# Mutating a minibinder against an Sce7725 family protein

The target, an Sce7725 family protein from Enterobacterales: MYSPYLYGRGSELLALRELAASCTNAELFIPIIEPVLTKTDKLIRCLEILSEKNKRVMLVINPKQHEFSKDIEARRKFVATIKNNLDKCKTLIPTLIVDSSVAIETLNGFLKAFEGSNVALIYNKPSISDVEFSKLTKLKVIEFHITIDGNVTDFQFNEIPKNKLIEVKDNFVKLDKNADYSGQEVFTDKHKKIGKTVLGIGDFTIVGKKLEIGGGKAGAVASHLIYKHPASGDIWIEHFVSNDTDRDIGDVASKFLQMTDKIEKEVRTRATEYGSNKALEKYNEHYKSRTFPGLGKNKEYQIRHHIQHIIDVISGKI

The starting 63-residue minibinder: MKFDPKELFLNFIPDEEQIKEYRKIVEKVRKGEKLTEEEKKFLILKGYAFGDDEILKIFFKRN

Co-folded model of the target and the binder:
Amino acid sequence: MYSPYLYGRGSELLALRELAASCTNAELFIPIIEPVLTKTDKLIRCLEILSEKNKRVMLVINPKQHEFSKDIEARRKFVATIKNNLDKCKTLIPTLIVDSSVAIETLNGFLKAFEGSNVALIYNKPSISDVEFSKLTKLKVIEFHITIDGNVTDFQFNEIPKNKLIEVKDNFVKLDKNADYSGQEVFTDKHKKIGKTVLGIGDFTIVGKKLEIGGGKAGAVASHLIYKHPASGDIWIEHFVSNDTDRDIGDVASKFLQMTDKIEKEVRTRATEYGSNKALEKYNEHYKSRTFPGLGKNKEYQIRHHIQHIIDVISGKI
Amino acid sequence: MKFDPKELFLNFIPDEEQIKEYRKIVEKVRKGEKLTEEEKKFLILKGYAFGDDEILKIFFKRN
Repeated sequence: MYSPYLYGRGSELLALRELAASCTNAELFIPIIEPVLTKTDKLIRCLEILSEKNKRVMLVINPKQHEFSKDIEARRKFVATIKNNLDKCKTLIPTLIVDSSVAIETLNGFLKAFEGSNVALIYNKPSISDVEFSKLTKLKVIEFHITIDGNVTDFQFNEIPKNKLIEVKDNFVKLDKNADYSGQEVFTDKHKKIGKTVLGIGDFTIVGKKLEIGGGKAGAVASHLIYKHPASGDIWIEHFVSNDTDRDIGDVASKFLQMTDKIEKEVRTRATEYGSNKALEKYNEHYKSRTFPGLGKNKEYQIRHHIQHIIDVISGKI
Repeated sequence: MKFDPKELFLNFIPDEEQIKEYRKIVEKVRKGEKLTEEEKKFLILKGYAFGDDEILKIFFKRN
């Protein structure tokens, strides 16, 4: 199983909606969404579409980052707003982040509130006792135990049933500027653990764990595309970057096409490595038509490719 | 009074101060100390919200 960790922003939600419509072997992934925006209309629309497609989604109900940071009323309003989705959407999995700020009372309240459902827990340096942790790992109501960047003790890790464990790691090396990326590098080998030491793996796609807030005029345009390395079977990432990298030279549409030319050159003949999916078809369409879809779409394509490619590797399609 | 744990938890997600207050009141209950009416109301609401069946059982036996 693969669990991409997402923050519920525009390009991520669009990618999920497109995958719900067209993804092959969709049962092999269950996305995790930790909302970071208090405006919920796009999130709710996405959750409804995914529910109609019978797509399982882990939704964090105690959001803590960005617009929810140190704002208990925003957190309460979020939960009140999504309550109807939690009641109506049967494929929506209530999920709690368990970090040092989560008291056992809150965790027990969550378990009581959802005792008629299957739930998920995300561990990020939990402070509950070893005795309480051991009790949690035995509960049937908890379908998934998720670790973030190994932020558990050895005792905690060893108590988690392997058939319920999803290991999430931030595999994307984030640089200051798109212009700083070049070449290719190892992304992960953790997919090889599936069915052996874990139920599943996760990552933060090409977006990364660290939230980027705000926007600006792009200097370079980039697309970061994973592929299966033929010699090792490891997942690698190639950084496709425009030739023009200065924000004062060229325009974003011409930079996108420069990058897309590189994708067409390298990816077209390497389907056994990159796979074949709708996101790669979109890059080919833009290459042929010489059109720019916007930077938001460029990010959506990368997220779509990332999720479908990992599913294709896990299923043995590639 | 409606004691649906899901409704209570979703509507009354506790903050750190509420957890500290709850723990103080639970300690009073375990020691057999008298509670004010405000403390009784808080204990009942949070006890159901936290699924704390043990404390509620002790409290209702003693009234």

The site was mostly helical, with a hydrophobic patch (target Val79, Phe110, Ala113 and Phe114) bordered by charges (target Arg76, Lys83, Asp87 and Glu105). The binder's first helix lay on the patch, the following loop passed target Arg76, and the second and third helices met target Glu105.

All structures and outcomes here were computed, with nothing measured experimentally. Each round mutated the working design, meaning the best binder so far, and was compared with it.

## Round 1: I13L + D15E

I13L + D15E left predicted binding essentially unchanged and was not kept. In the binder's loop, Leu13 retained target Val79 and traded a backbone hydrogen bond to Arg76 for packing against Arg75 and Arg76. Binder Glu15 reached target Ile72 and formed a salt bridge with Arg76, which the shorter aspartate had only grazed. Gains and losses may have cancelled.

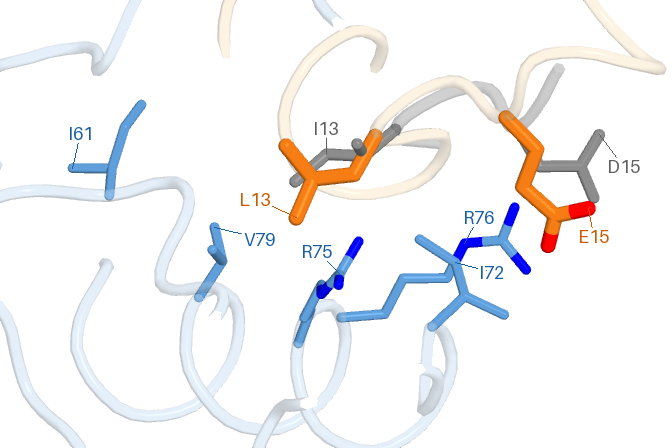
I13L + D15E, with old side chains gray, new ones orange, and target Ile61, Ile72, Arg75, Arg76 and Val79 blue. Only one of the repeated predictions is pictured each time, with dashes for its possible hydrogen bonds; only those that persist from model to model count as bonds in the text.

## Round 2: P14Q

P14Q was predicted to improve binding and entered the working design. The loop's proline had hardly touched target Thr106, whereas glutamine hydrogen-bonded to the backbone of target Asn62 and Pro63 and lay against Asn62, Lys64 and Arg75. Binder Ile13 gained target Ile61 and Asn62, and binder Asp15 paired with target Arg76. A more flexible loop carrying an amide probably fitted better, despite losing the Ile13 backbone hydrogen bond.

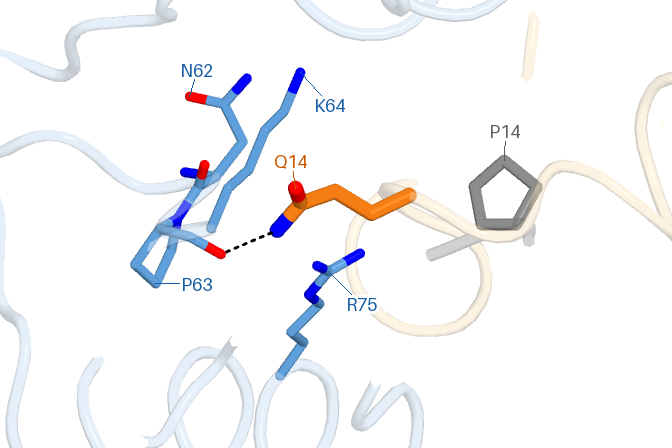
P14Q near target Asn62, Pro63, Lys64 and Arg75, with the old binder laid onto the new pose.

## Round 3: F9L + N11Y + I19V

With F9L + N11Y + I19V, predicted binding was weaker. In the binder's first helix, Phe9 had covered target Thr106, Gly109, Phe110 and Ala113; leucine kept only Ala113, adding Val79 and Phe114. Binder Tyr11 lost asparagine's backbone hydrogen bond to target Arg76, while binder Val19 still met target Ala103. Either first-helix mutation could explain the decline.

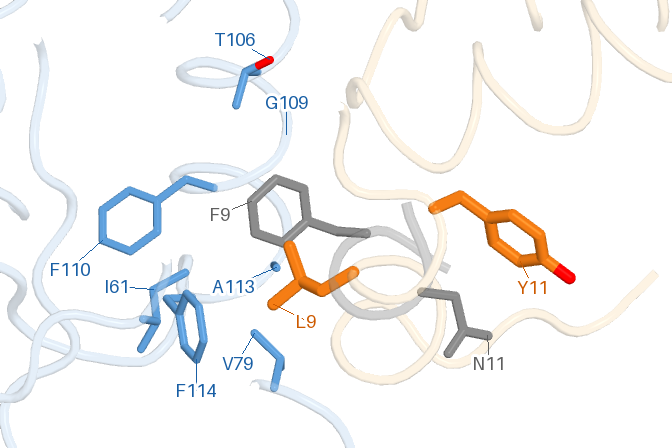
F9L + N11Y, with target residues including Val79, Thr106, Phe110 and Phe114.

## Round 4: I13Y + Q14V + A49L

I13Y + Q14V + A49L was inferior by the score. Binder Tyr13 gave up target Ile61, Asn62 and Val79, and binder Val14, lacking an amide, made no lasting contact. In the binder's third helix, Leu49 only skimmed target Gly109, as alanine had. The loop's disengagement seems the likeliest cause.

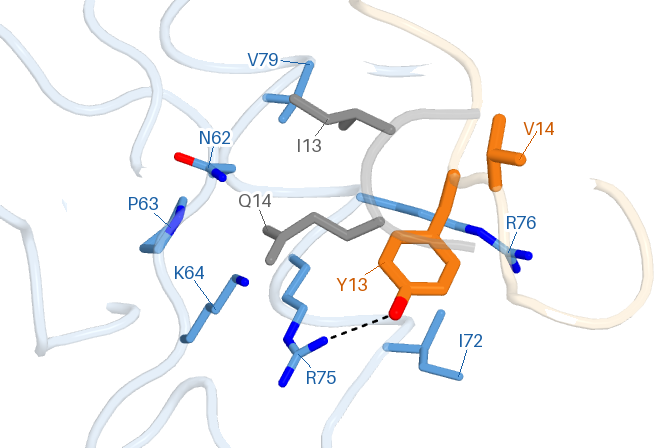
I13Y + Q14V, with target residues including Asn62, Pro63, Arg75 and Val79.

## Round 5: Q14L + A49N

Q14L + A49N was expected to be a much weaker binder. It could not be placed reliably on the target, so there were no new contacts to interpret. Leucine cannot make the side-chain hydrogen bonds of binder Gln14, although A49N may also have contributed.

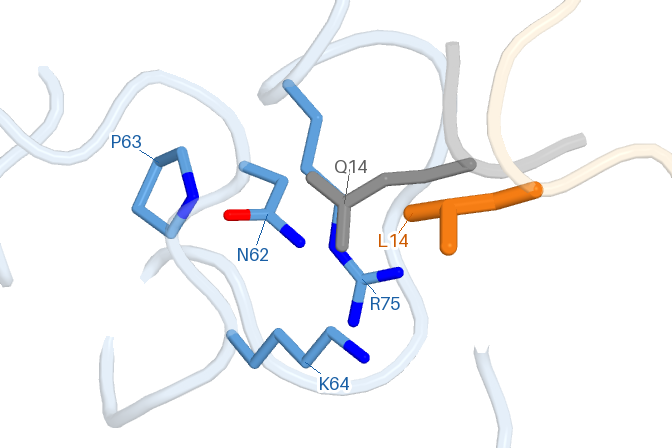
Q14L beside target Asn62, Pro63, Lys64 and Arg75.

## Round 6: Q14Y + R23N

Predicted binding was far weaker for Q14Y + R23N, and no dependable pose emerged. The pair removed both the loop's amide and the salt bridge from Arg23, in the binder's second helix, to target Glu105. Their costs could not be separated.

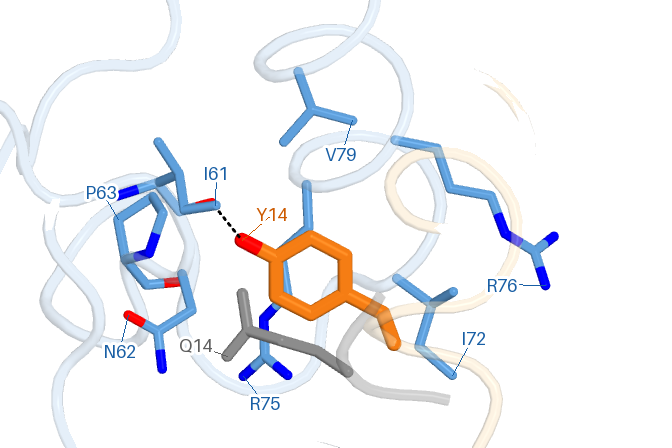
Q14Y, with target residues including Asn62, Pro63, Arg75 and Arg76.

## Round 7: F3I + I13F + I19L

F3I + I13F + I19L was superior by the score, and all three mutations were carried forward. Binder Phe13 kept target Ile61, Asn62 and Val79 and also reached Thr106, suggesting that the ring filled this space more fully. Binder Leu19 moved from target Ala103 to Glu105, while binder position 3 remained off the interface.

Elsewhere, binder Leu10 gained target Phe114 and binder Phe50 gained target Thr106, though binder Gln14 lost its hydrogen bond to target Pro63. No single mutation could be credited.

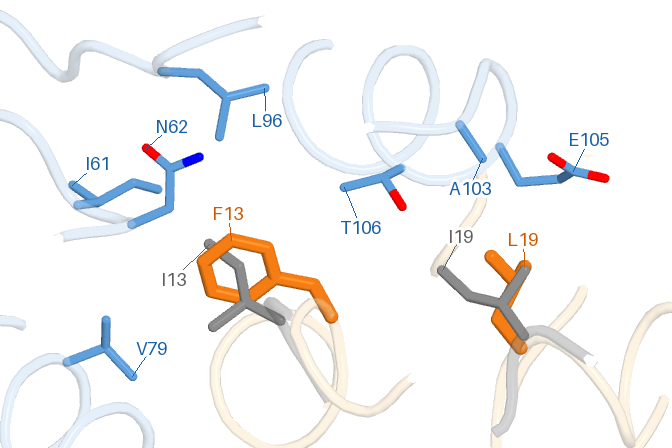
I13F + I19L, with target residues including Ile61, Val79, Glu105 and Thr106.

## Round 8: F12L

F12L was predicted to impair binding. Neither side chain at this first-helix position made steady contact with the target, so the contacts do not explain the result. The ring may support the binder's own fold.

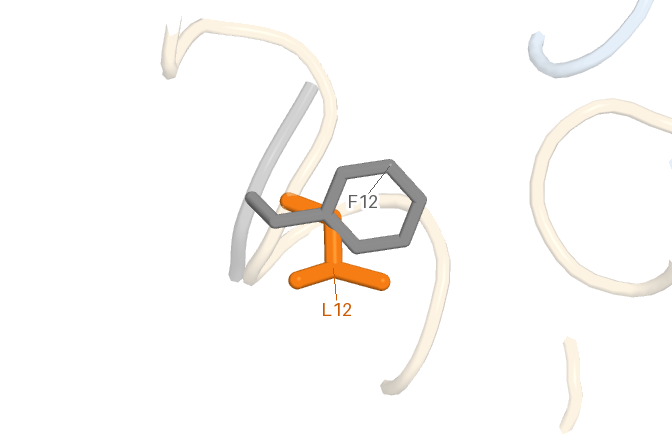
F12L, with no target residue close enough to be drawn.

## Round 9: D4S + N11D

D4S + N11D gave stronger predicted binding and joined the working design. Binder Asn11 had by now only brushed target Arg76; aspartate made both a salt bridge and a backbone hydrogen bond to it. Ahead of the first helix, binder Ser4 gave up aspartate's salt bridge to target Lys83, but binder Glu7 took it over. The pair plausibly helped by giving both basic target residues an acidic partner.

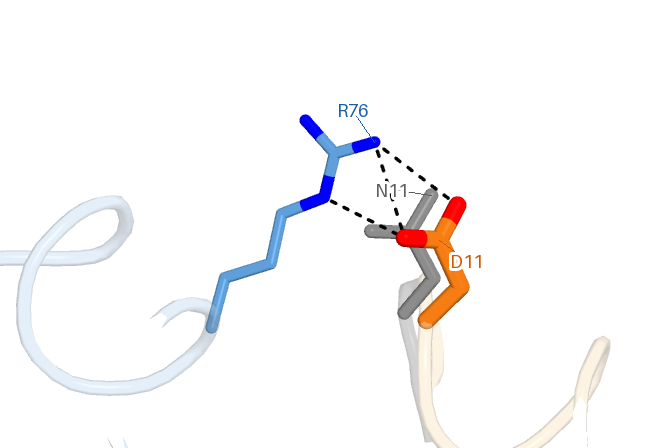
N11D beside target Arg76.

## Round 10: Y22F

Y22F was far inferior by the score. In the binder's second helix, Tyr22 had scarcely met target Glu105, while phenylalanine packed against it, so the contacts offer no clear explanation. The hydroxyl may suit this charged edge better than a bare ring does.

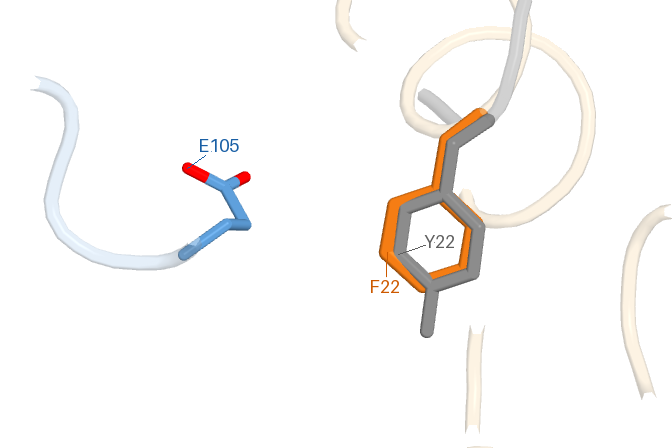
Y22F beside target Glu105.

## Round 11: Q14Y + F50A

Q14Y + F50A was predicted to impair binding severely, leaving no trustworthy pose. Binder Gln14 had rested against target Asn62 and Arg75. Phe50, in the binder's third helix, had covered target Glu105 and Thr106 and shared a backbone hydrogen bond with Gly109. Losing that ring may have hurt, but Q14Y had also appeared in a poor variant that retained it.

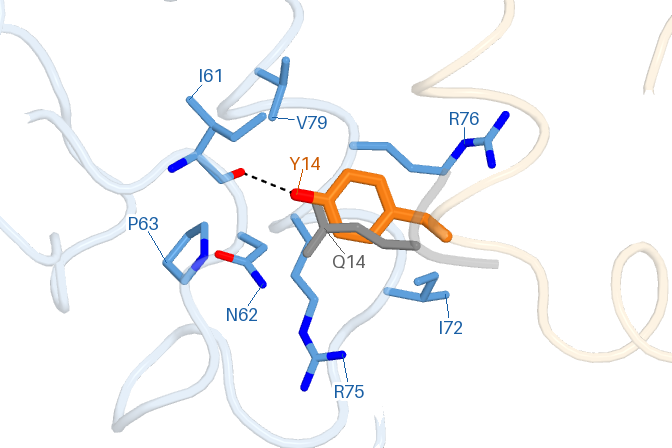
Q14Y, with target residues including Ile61, Asn62, Arg75 and Val79.

## Round 12: E7R + F13N + G51P

A far weaker binder was expected from E7R + F13N + G51P, and its placement was uncertain. Binder Arg7 reversed the charge facing target Lys83, and binder Asn13 removed the ring from target Ile61 and Val79. Binder Pro51 may have strained a loop where glycine had lightly touched target Lys112. Any of these could have contributed.

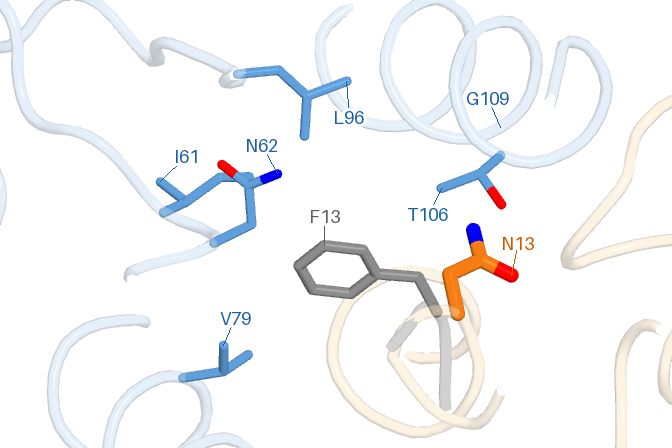
F13N, with target residues including Ile61, Asn62, Val79 and Thr106.

## Round 13: L19I + A49K + F50Y

L19I + A49K + F50Y made predicted binding much weaker. Binder Ile19 loosened from target Glu105, binder Tyr50 lost target Thr106, and binder Lys49 stayed peripheral. The pose shifted: binder Gln14 found the backbone of target Ser101 and Ala103, but binder Glu7 lost target Lys83 and binder Phe9 lost target Thr106. The new hydrogen bonds apparently did not compensate.

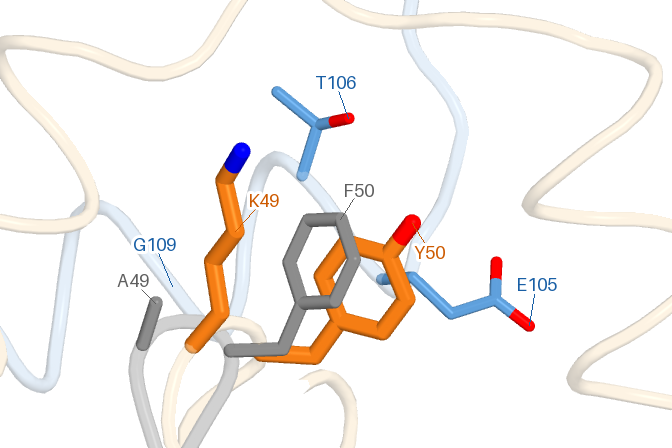
A49K + F50Y beside target Glu105, Thr106 and Gly109.

## Round 14: L19R

By the score, L19R was greatly inferior. Arginine kept leucine's contact with target Glu105, added a salt bridge to it and reached Ala103, yet binder Arg23 lost its packing on that glutamate. Two arginines a helical turn apart may have repelled each other or competed for one partner.

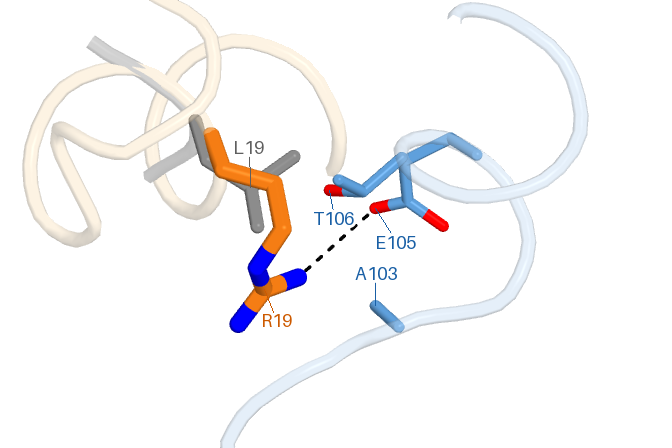
L19R beside target Ala103, Glu105 and Thr106.

## Round 15: K6V + R23H

K6V + R23H was predicted to weaken binding sharply. In the binder's first helix, Val6 still met target Ala113 and Phe114 but lost lysine's salt bridge to Asp87. Binder His23 replaced arginine's salt bridge to target Glu105 with a hydrogen bond, and binder Leu19 lost its contact there. Removing two charge pairs probably accounted for much of the drop.

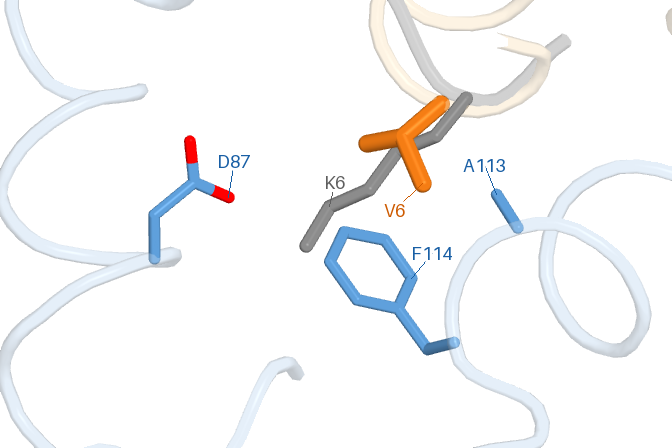
K6V beside target Asp87, Ala113 and Phe114.

## The final design: F3I + D4S + N11D + I13F + P14Q + I19L

The best design came from round 9, and its predicted binding was far stronger than that of the starting binder.

Its sequence: MKISPKELFLDFFQDEEQLKEYRKIVEKVRKGEKLTEEEKKFLILKGYAFGDDEILKIFFKRN

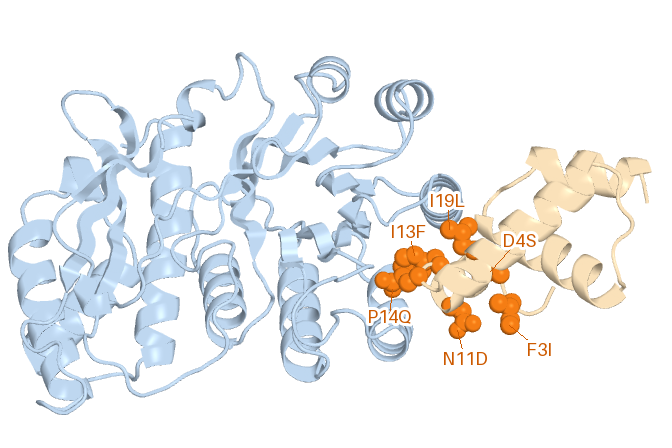
The whole final complex, with the target pale blue, the binder pale orange and the side chains that differ from the start as orange spheres.

## What this target wants from a binder

The predictions favored a hydrophobic centre: binder Phe9 and Leu10 on the patch around target Val79, Phe110 and Phe114, binder Phe13 reaching target Ile61 and Thr106, and binder Phe50 over target Glu105 and Thr106. They also favored glutamine at binder position 14, beside target Asn62 and Arg75.

Around that centre, they favored complementary charges, with binder Lys6, Glu7, Asp11 and Arg23 facing target Asp87, Lys83, Arg76 and Glu105, respectively. Binder Phe12 and Tyr22 were worth keeping despite little direct contact.

The clearest mutations to avoid, each tested alone, were Y22F, L19R and, less severely, F12L. Variants with a polar residue at binder position 13, or with valine, leucine or tyrosine at 14, were also predicted to bind more weakly, although that evidence came only from combined mutations.